# Side-chain replacements in a minibinder against a GAF domain-containing protein

The target was a GAF domain-containing protein from Myxococcota.

Target sequence: MRAALDGERDAVAIEATLACLLWETLVQTNWCGFYRRVGDRTLAVGPYQGTMGCLRIDFDRGVCGACARTHEVQLVPDVSRFPGHIACDDRTRSELVVPVVVGGELRAVLDLDSPHLAAFDRAEADLLVALVADVFAGATF

Starting binder sequence: QVLSVKELEERNKYRGEYGKEFYEARLELYKEYEAKTKGMSEEEKKELDHEFRRKLIRNIADFL

The two are predicted to dock like this:
Amino acid sequence: MRAALDGERDAVAIEATLACLLWETLVQTNWCGFYRRVGDRTLAVGPYQGTMGCLRIDFDRGVCGACARTHEVQLVPDVSRFPGHIACDDRTRSELVVPVVVGGELRAVLDLDSPHLAAFDRAEADLLVALVADVFAGATF
Amino acid sequence: QVLSVKELEERNKYRGEYGKEFYEARLELYKEYEAKTKGMSEEEKKELDHEFRRKLIRNIADFL
């Protein structure tokens, strides 16, 4: 049996598919999608599920910006305690952001928001990091 | 927070053959979860909810 994304290299197709499956699966989320790097230090909204969010996020701001700067997963159990959090949706209480790094370059971040505190744990984050690394390994941006 | 098996069965009625293995595997995970949590309060379910979400994420990884 072939994996559904086997041989798929288009970043938009991978992003849209993963956002769709994560949204249908992680029902605790109120936003699930990607922010893509545009230019040197700006993220722009990519494929997503949920209500309309921020269109642009500077690398210097928010949980997504921290992920983009560090290339490290950001597991935030309470966004009210995160300095510089951007409230794109006032319902958000916790957030998980996973970097998409290809060829040593940050290309995007996967952003998961939830209205529940500590909606994501470390083991879930680790699984998503591995999944992202796998499905984007051959992707062209 | 999770869907019920009944809700998931309703969602699956309208899916075509694409991704059938994914949706069927997800439904079986939901059935297992409902059986394990029968009669539990929401507080009692907390650890099982995280375990369940990890299984659901692995199901995505297996499909993709």

All structures and binding outcomes described here were computed rather than measured.

## 1. L56S/I57H/R58I

The binder with L56S/I57H/R58I was predicted to underperform the starting design by a wide margin and was set aside. In helix 3, L56 had rested against target T25, I57 against target L26, E124 and L128, and R58 against target L127. The candidate could not be placed reliably on the target. Putting polar groups at two hydrophobic contact positions was a plausible cause, although no replacement was tested separately.

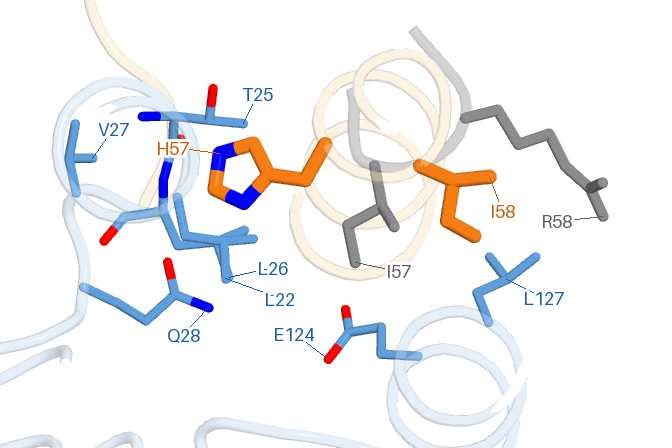
I57H and R58I laid onto the earlier design's pose near target T25, L26, E124 and L127, with old side chains gray, new ones orange and target residues blue. These views use one predicted model apiece and draw its polar contacts as dashes; the text follows the consensus of the predictions, so the two can differ.

## 2. V2F

In the calculations, V2F appeared to boost binding, and this candidate became the best design so far. Both valine and phenylalanine at this N-terminal loop position only grazed target V27. Elsewhere, binder H50 lost its hydrogen bond to target E124, and binder R54 its salt bridge to target D121. The contacts did not explain the gain.

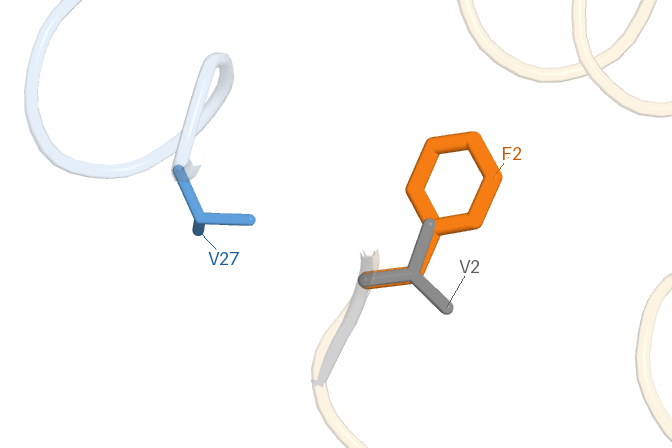
V2F beside target V27.

## 3. Y23M/R54A

Y23M/R54A gave a looser predicted binder than the best design so far and was dropped. In helix 2, Y23 had hydrogen-bonded to target E24, whereas methionine found no lasting partner. In helix 3, R54 had lain across target A123 and L127, but alanine scarcely reached L127. Either loss could have outweighed a new hydrogen bond from binder Y18 to the backbone of target A4.

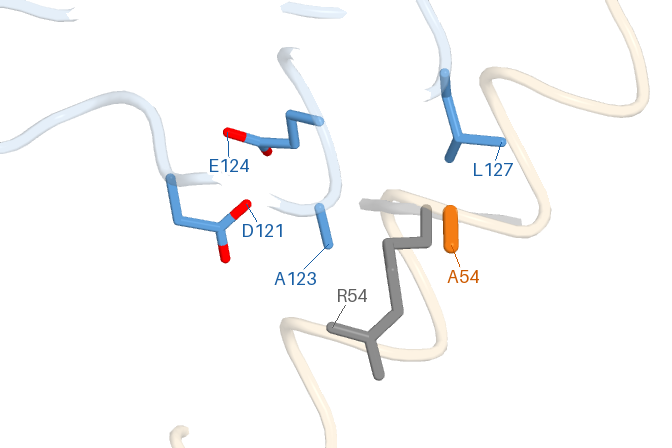
R54A with target D121, A123, E124 and L127.

## 4. L3W/R58L

Carrying L3W/R58L, the modelled complex appeared about as stable as that of the best design so far, so neither replacement was kept. Tryptophan at loop position 3 leaned on target V27, as leucine had. In helix 3, L58 made fuller contact with target L127 than arginine had. The added hydrophobic surface brought no evident net benefit.

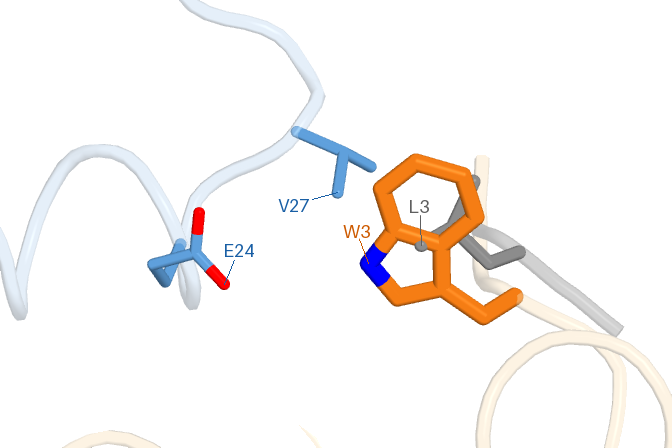
L3W with target E24 and V27.

## 5. L56F

With L56F in place, the binder was predicted to underperform the best design so far, and leucine stayed. Both side chains lay against target T25. Binder Y18, H50 and R53 gained hydrogen bonds, while binder R26 lost its bond to the backbone of target E24. The rigid ring may have fitted this spot less well than leucine and shifted the surrounding contacts.

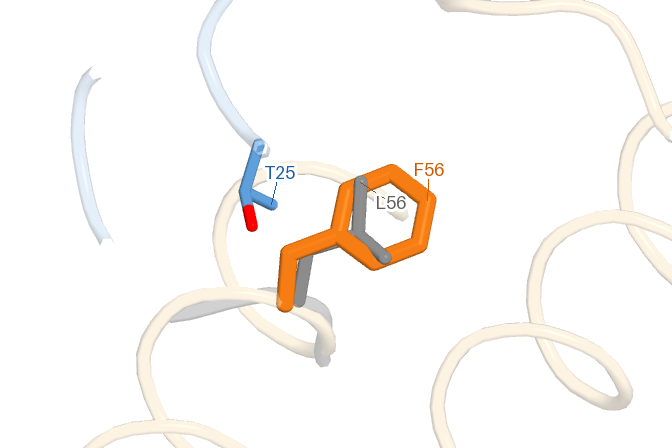
L56F beside target T25.

## 6. Y18F/N59L

The binder with Y18F/N59L was predicted to outbind the best design so far and took its place. Without the tyrosine hydroxyl, loop residue 18 went from brushing target A4 to nestling against it, a sensible pairing of ring and methyl group. In helix 3, L59 lightly touched target M1, where asparagine had made no stable contact. Binder Q1 also settled against target Q28, and binder R26 shifted its hydrogen bond to target T25. The credit could not be divided between the replacements.

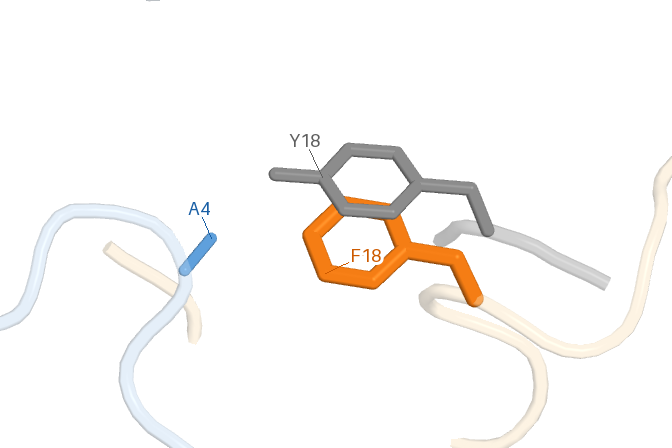
Y18F beside target A4.

## 7. Y23R

Computationally, Y23R appeared to be neutral, and it was not adopted here. By now Y23 only skimmed target L21 and E24, and arginine held no contact despite the nearby negative charge. Binder E21 gained a hydrogen bond to the backbone of target M1, while binder R26 lost its salt bridge to target E24. Position 23 seemed to contribute little in this background.

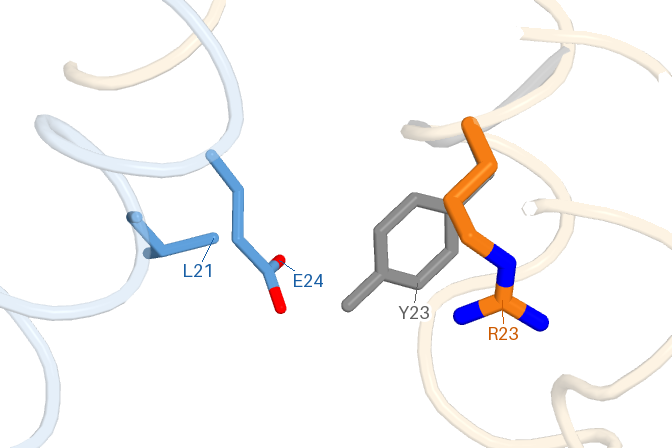
Y23R with target L21 and E24.

## 8. F52L

F52L produced a binder predicted to be about as tight as the best design so far, which was retained. Neither side chain at this helix 3 position engaged the target, consistent with the lack of effect. New hydrogen bonds from binder Y23 and R26 to target E24 brought no evident advantage.

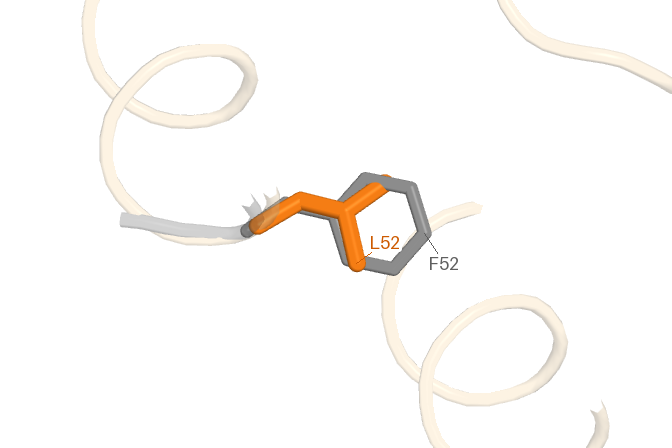
F52L, with no target residue close enough to be drawn.

## 9. Q1M

Carrying Q1M, the complex was computed to be less stable than that of the best design so far, and glutamine stayed. The binder's first residue moved from target Q28 to target H116, and binder R53 lost its hydrogen bond to Q28, though it still touched that residue. An amide may have suited this polar patch better than methionine's largely nonpolar side chain.

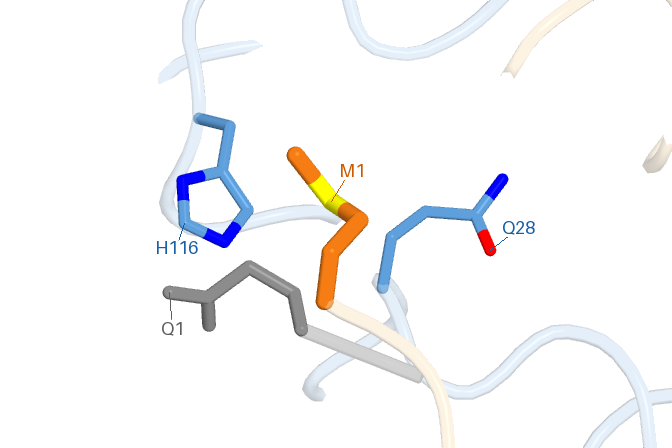
Q1M with target Q28 and H116.

## 10. Q1N/R26L/L59N

With Q1N/R26L/L59N in place, the binder's predicted affinity roughly matched that of the best design so far, and the candidate was not pursued. Asparagine at position 1 kept the contact with target Q28 and hydrogen-bonded to target H116. Leucine at helix 2 position 26 gave up arginine's salt bridge to target E24 and hydrogen bond to target T25. Binder N59 no longer reached target M1, and binder F18 loosened from target A4. Gains and losses may have cancelled.

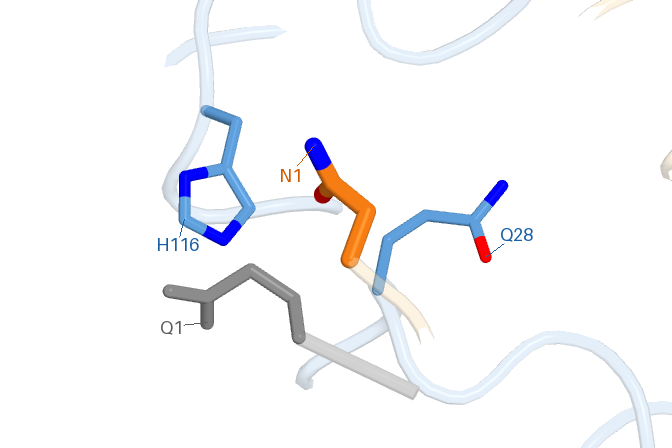
Q1N with target Q28 and H116.

## 11. F2Y/E21F/Y23F

The binder with F2Y/E21F/Y23F was expected to underperform the best design so far and was discarded. Y2 pressed against target V27 and Q28, and F21 in helix 2 against target M1, where the earlier residues had made only glancing contacts. F23 remained marginal, near target E24. Binder Q1 lost its contact with target Q28, possibly displaced by Y2, but the contacts otherwise did little to explain the decline.

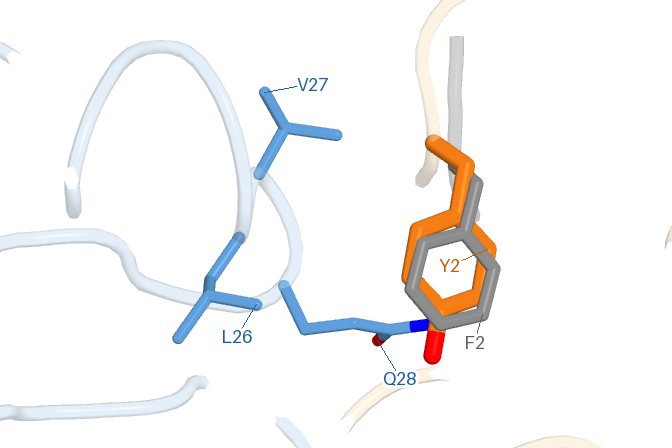
F2Y with target L26, V27 and Q28.

## 12. L27I/L59N

In the model, L27I/L59N appeared to compromise binding, so it was not carried forward. Helix 2 position 27 had no sustained target contact with either side chain, and N59 gave up leucine's faint touch on target M1. Binder Q1 and L3 slipped from target Q28 and V27, respectively, and binder R26 lost its salt bridge to target E24. Because L59N had also appeared in neutral candidate 10, an indirect effect of β-branched isoleucine on the helix was possible, though unproven.

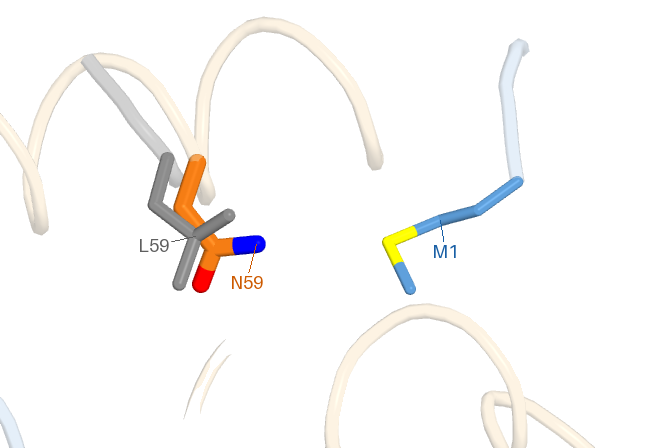
L59N near target M1.

## 13. Y14D/Y23R/R26E

Y14D/Y23R/R26E yielded a tighter predicted binder than the best design so far and replaced it. Neither D14, in a loop, nor R23 held a target contact. E26 merely skirted target E24 and T25, giving up arginine's salt bridge and hydrogen bond. Meanwhile, R11 in binder helix 1 gained a hydrogen bond to the backbone of target E24. The benefit may have been indirect, perhaps from a new charge balance within the binder. Y23R had been neutral alone, and the other replacements were not isolated.

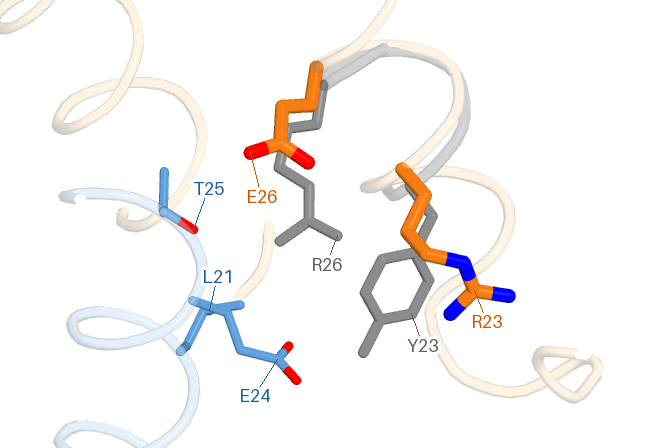
R26E and Y23R with target L21, E24 and T25.

## 14. Q1Y/F18Y/E26D

Carrying Q1Y/F18Y/E26D, the predicted complex appeared far less stable than that of the best design so far, and the candidate was rejected. Y1 lay against target H116, as methionine had in candidate 9, and lost glutamine's light contacts with target V27 and Q28. Restoring the hydroxyl at position 18 accompanied a weaker contact with target A4, and the shorter D26 only brushed target T25. The first two changes echoed earlier trends, but none could be blamed alone.

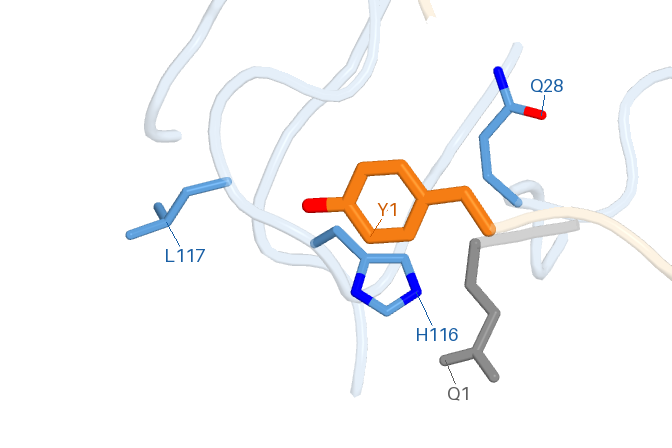
Q1Y with target Q28, H116 and L117.

## 15. A61I

With A61I in place, the binder appeared in the predictions to match the best design so far, and alanine stayed. Alanine in helix 3 had just reached target L131, whereas isoleucine fitted against both target L127 and L131. However, binder L64 lost its contact with target V135, so one hydrophobic contact may simply have been traded for another.

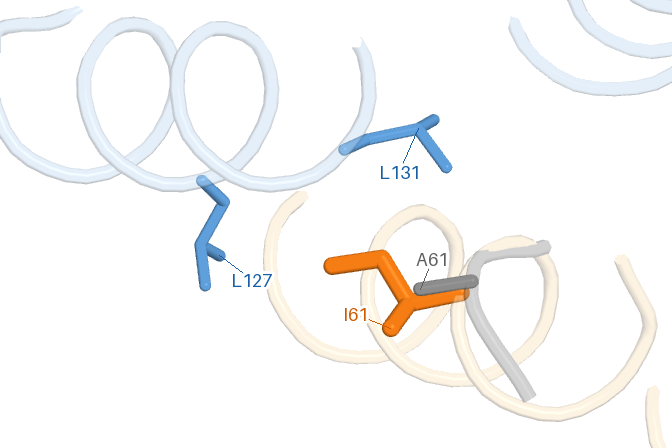
A61I with target L127 and L131.

## 16. D62F

The binder with D62F was predicted to perform much like the best design so far, and the replacement was not kept. Aspartate near the end of helix 3 had no persistent target partner, while phenylalanine met target M1, as did the neighbouring binder F63. Binder L3 lost its contact with target V27. As in candidate 11, covering target M1 with a ring came with no overall gain.

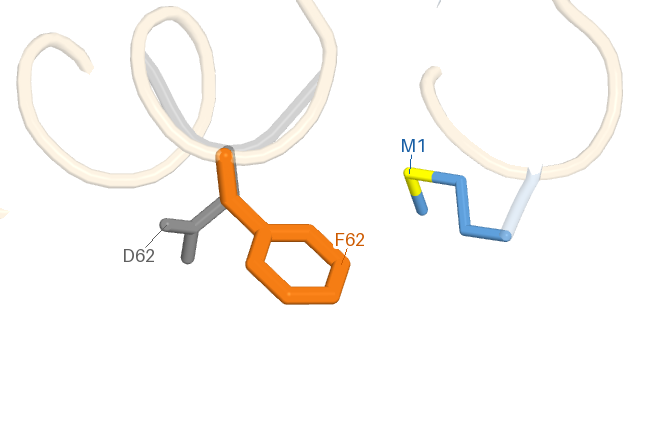
D62F beside target M1.

## The final design

Candidate 13 was the best overall. It carried V2F/Y14D/Y18F/Y23R/R26E/N59L and was predicted to bind far better than the starting design, with a confidently modelled interface.

Final binder sequence: QFLSVKELEERNKDRGEFGKEFREAELELYKEYEAKTKGMSEEEKKELDHEFRRKLIRLIADFL

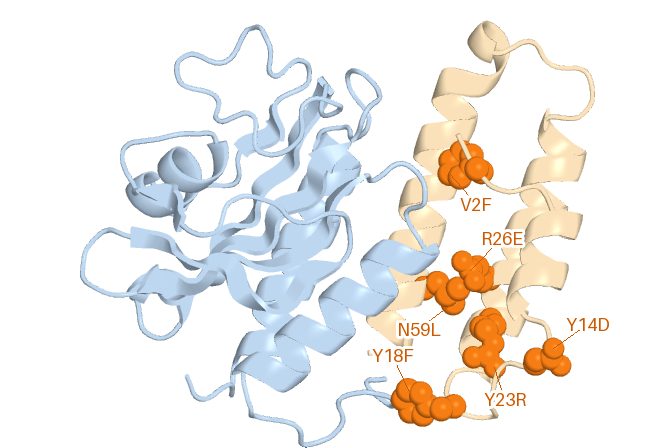
The whole final complex, with the target pale blue, the binder pale orange and side chains that differ from the start shown as orange spheres.

## What this target wants from a binder

The predictions favored keeping the hydrophobic face of helix 3 and the C-terminus. Binder L56, I57, I60, F63 and L64 together covered target L21, L22, T25, L26, L127, L128 and V135, and the backbone of the last two residues hydrogen-bonded to target A4 and L5. Beside this face, the acidic target residues were met by basic or hydrogen-bonding partners: binder H50 and R53 at E124, R54 at D121, and R11 and R15 at E24. Several of these positions were never varied, so their importance was inferred from the modelled contacts alone.

At the edges, the predictions favored phenylalanine at binder position 2 and, less certainly, phenylalanine at 18 against target A4 and an amide at 1 near target Q28. Position 26 did not need a positive charge. They disfavored a ring at 56 and methionine at 1, as well as combinations that made 56 and 57 polar or cut 54 down to alanine. Extra hydrophobic bulk at 3, 61 or 62 brought no predicted gain.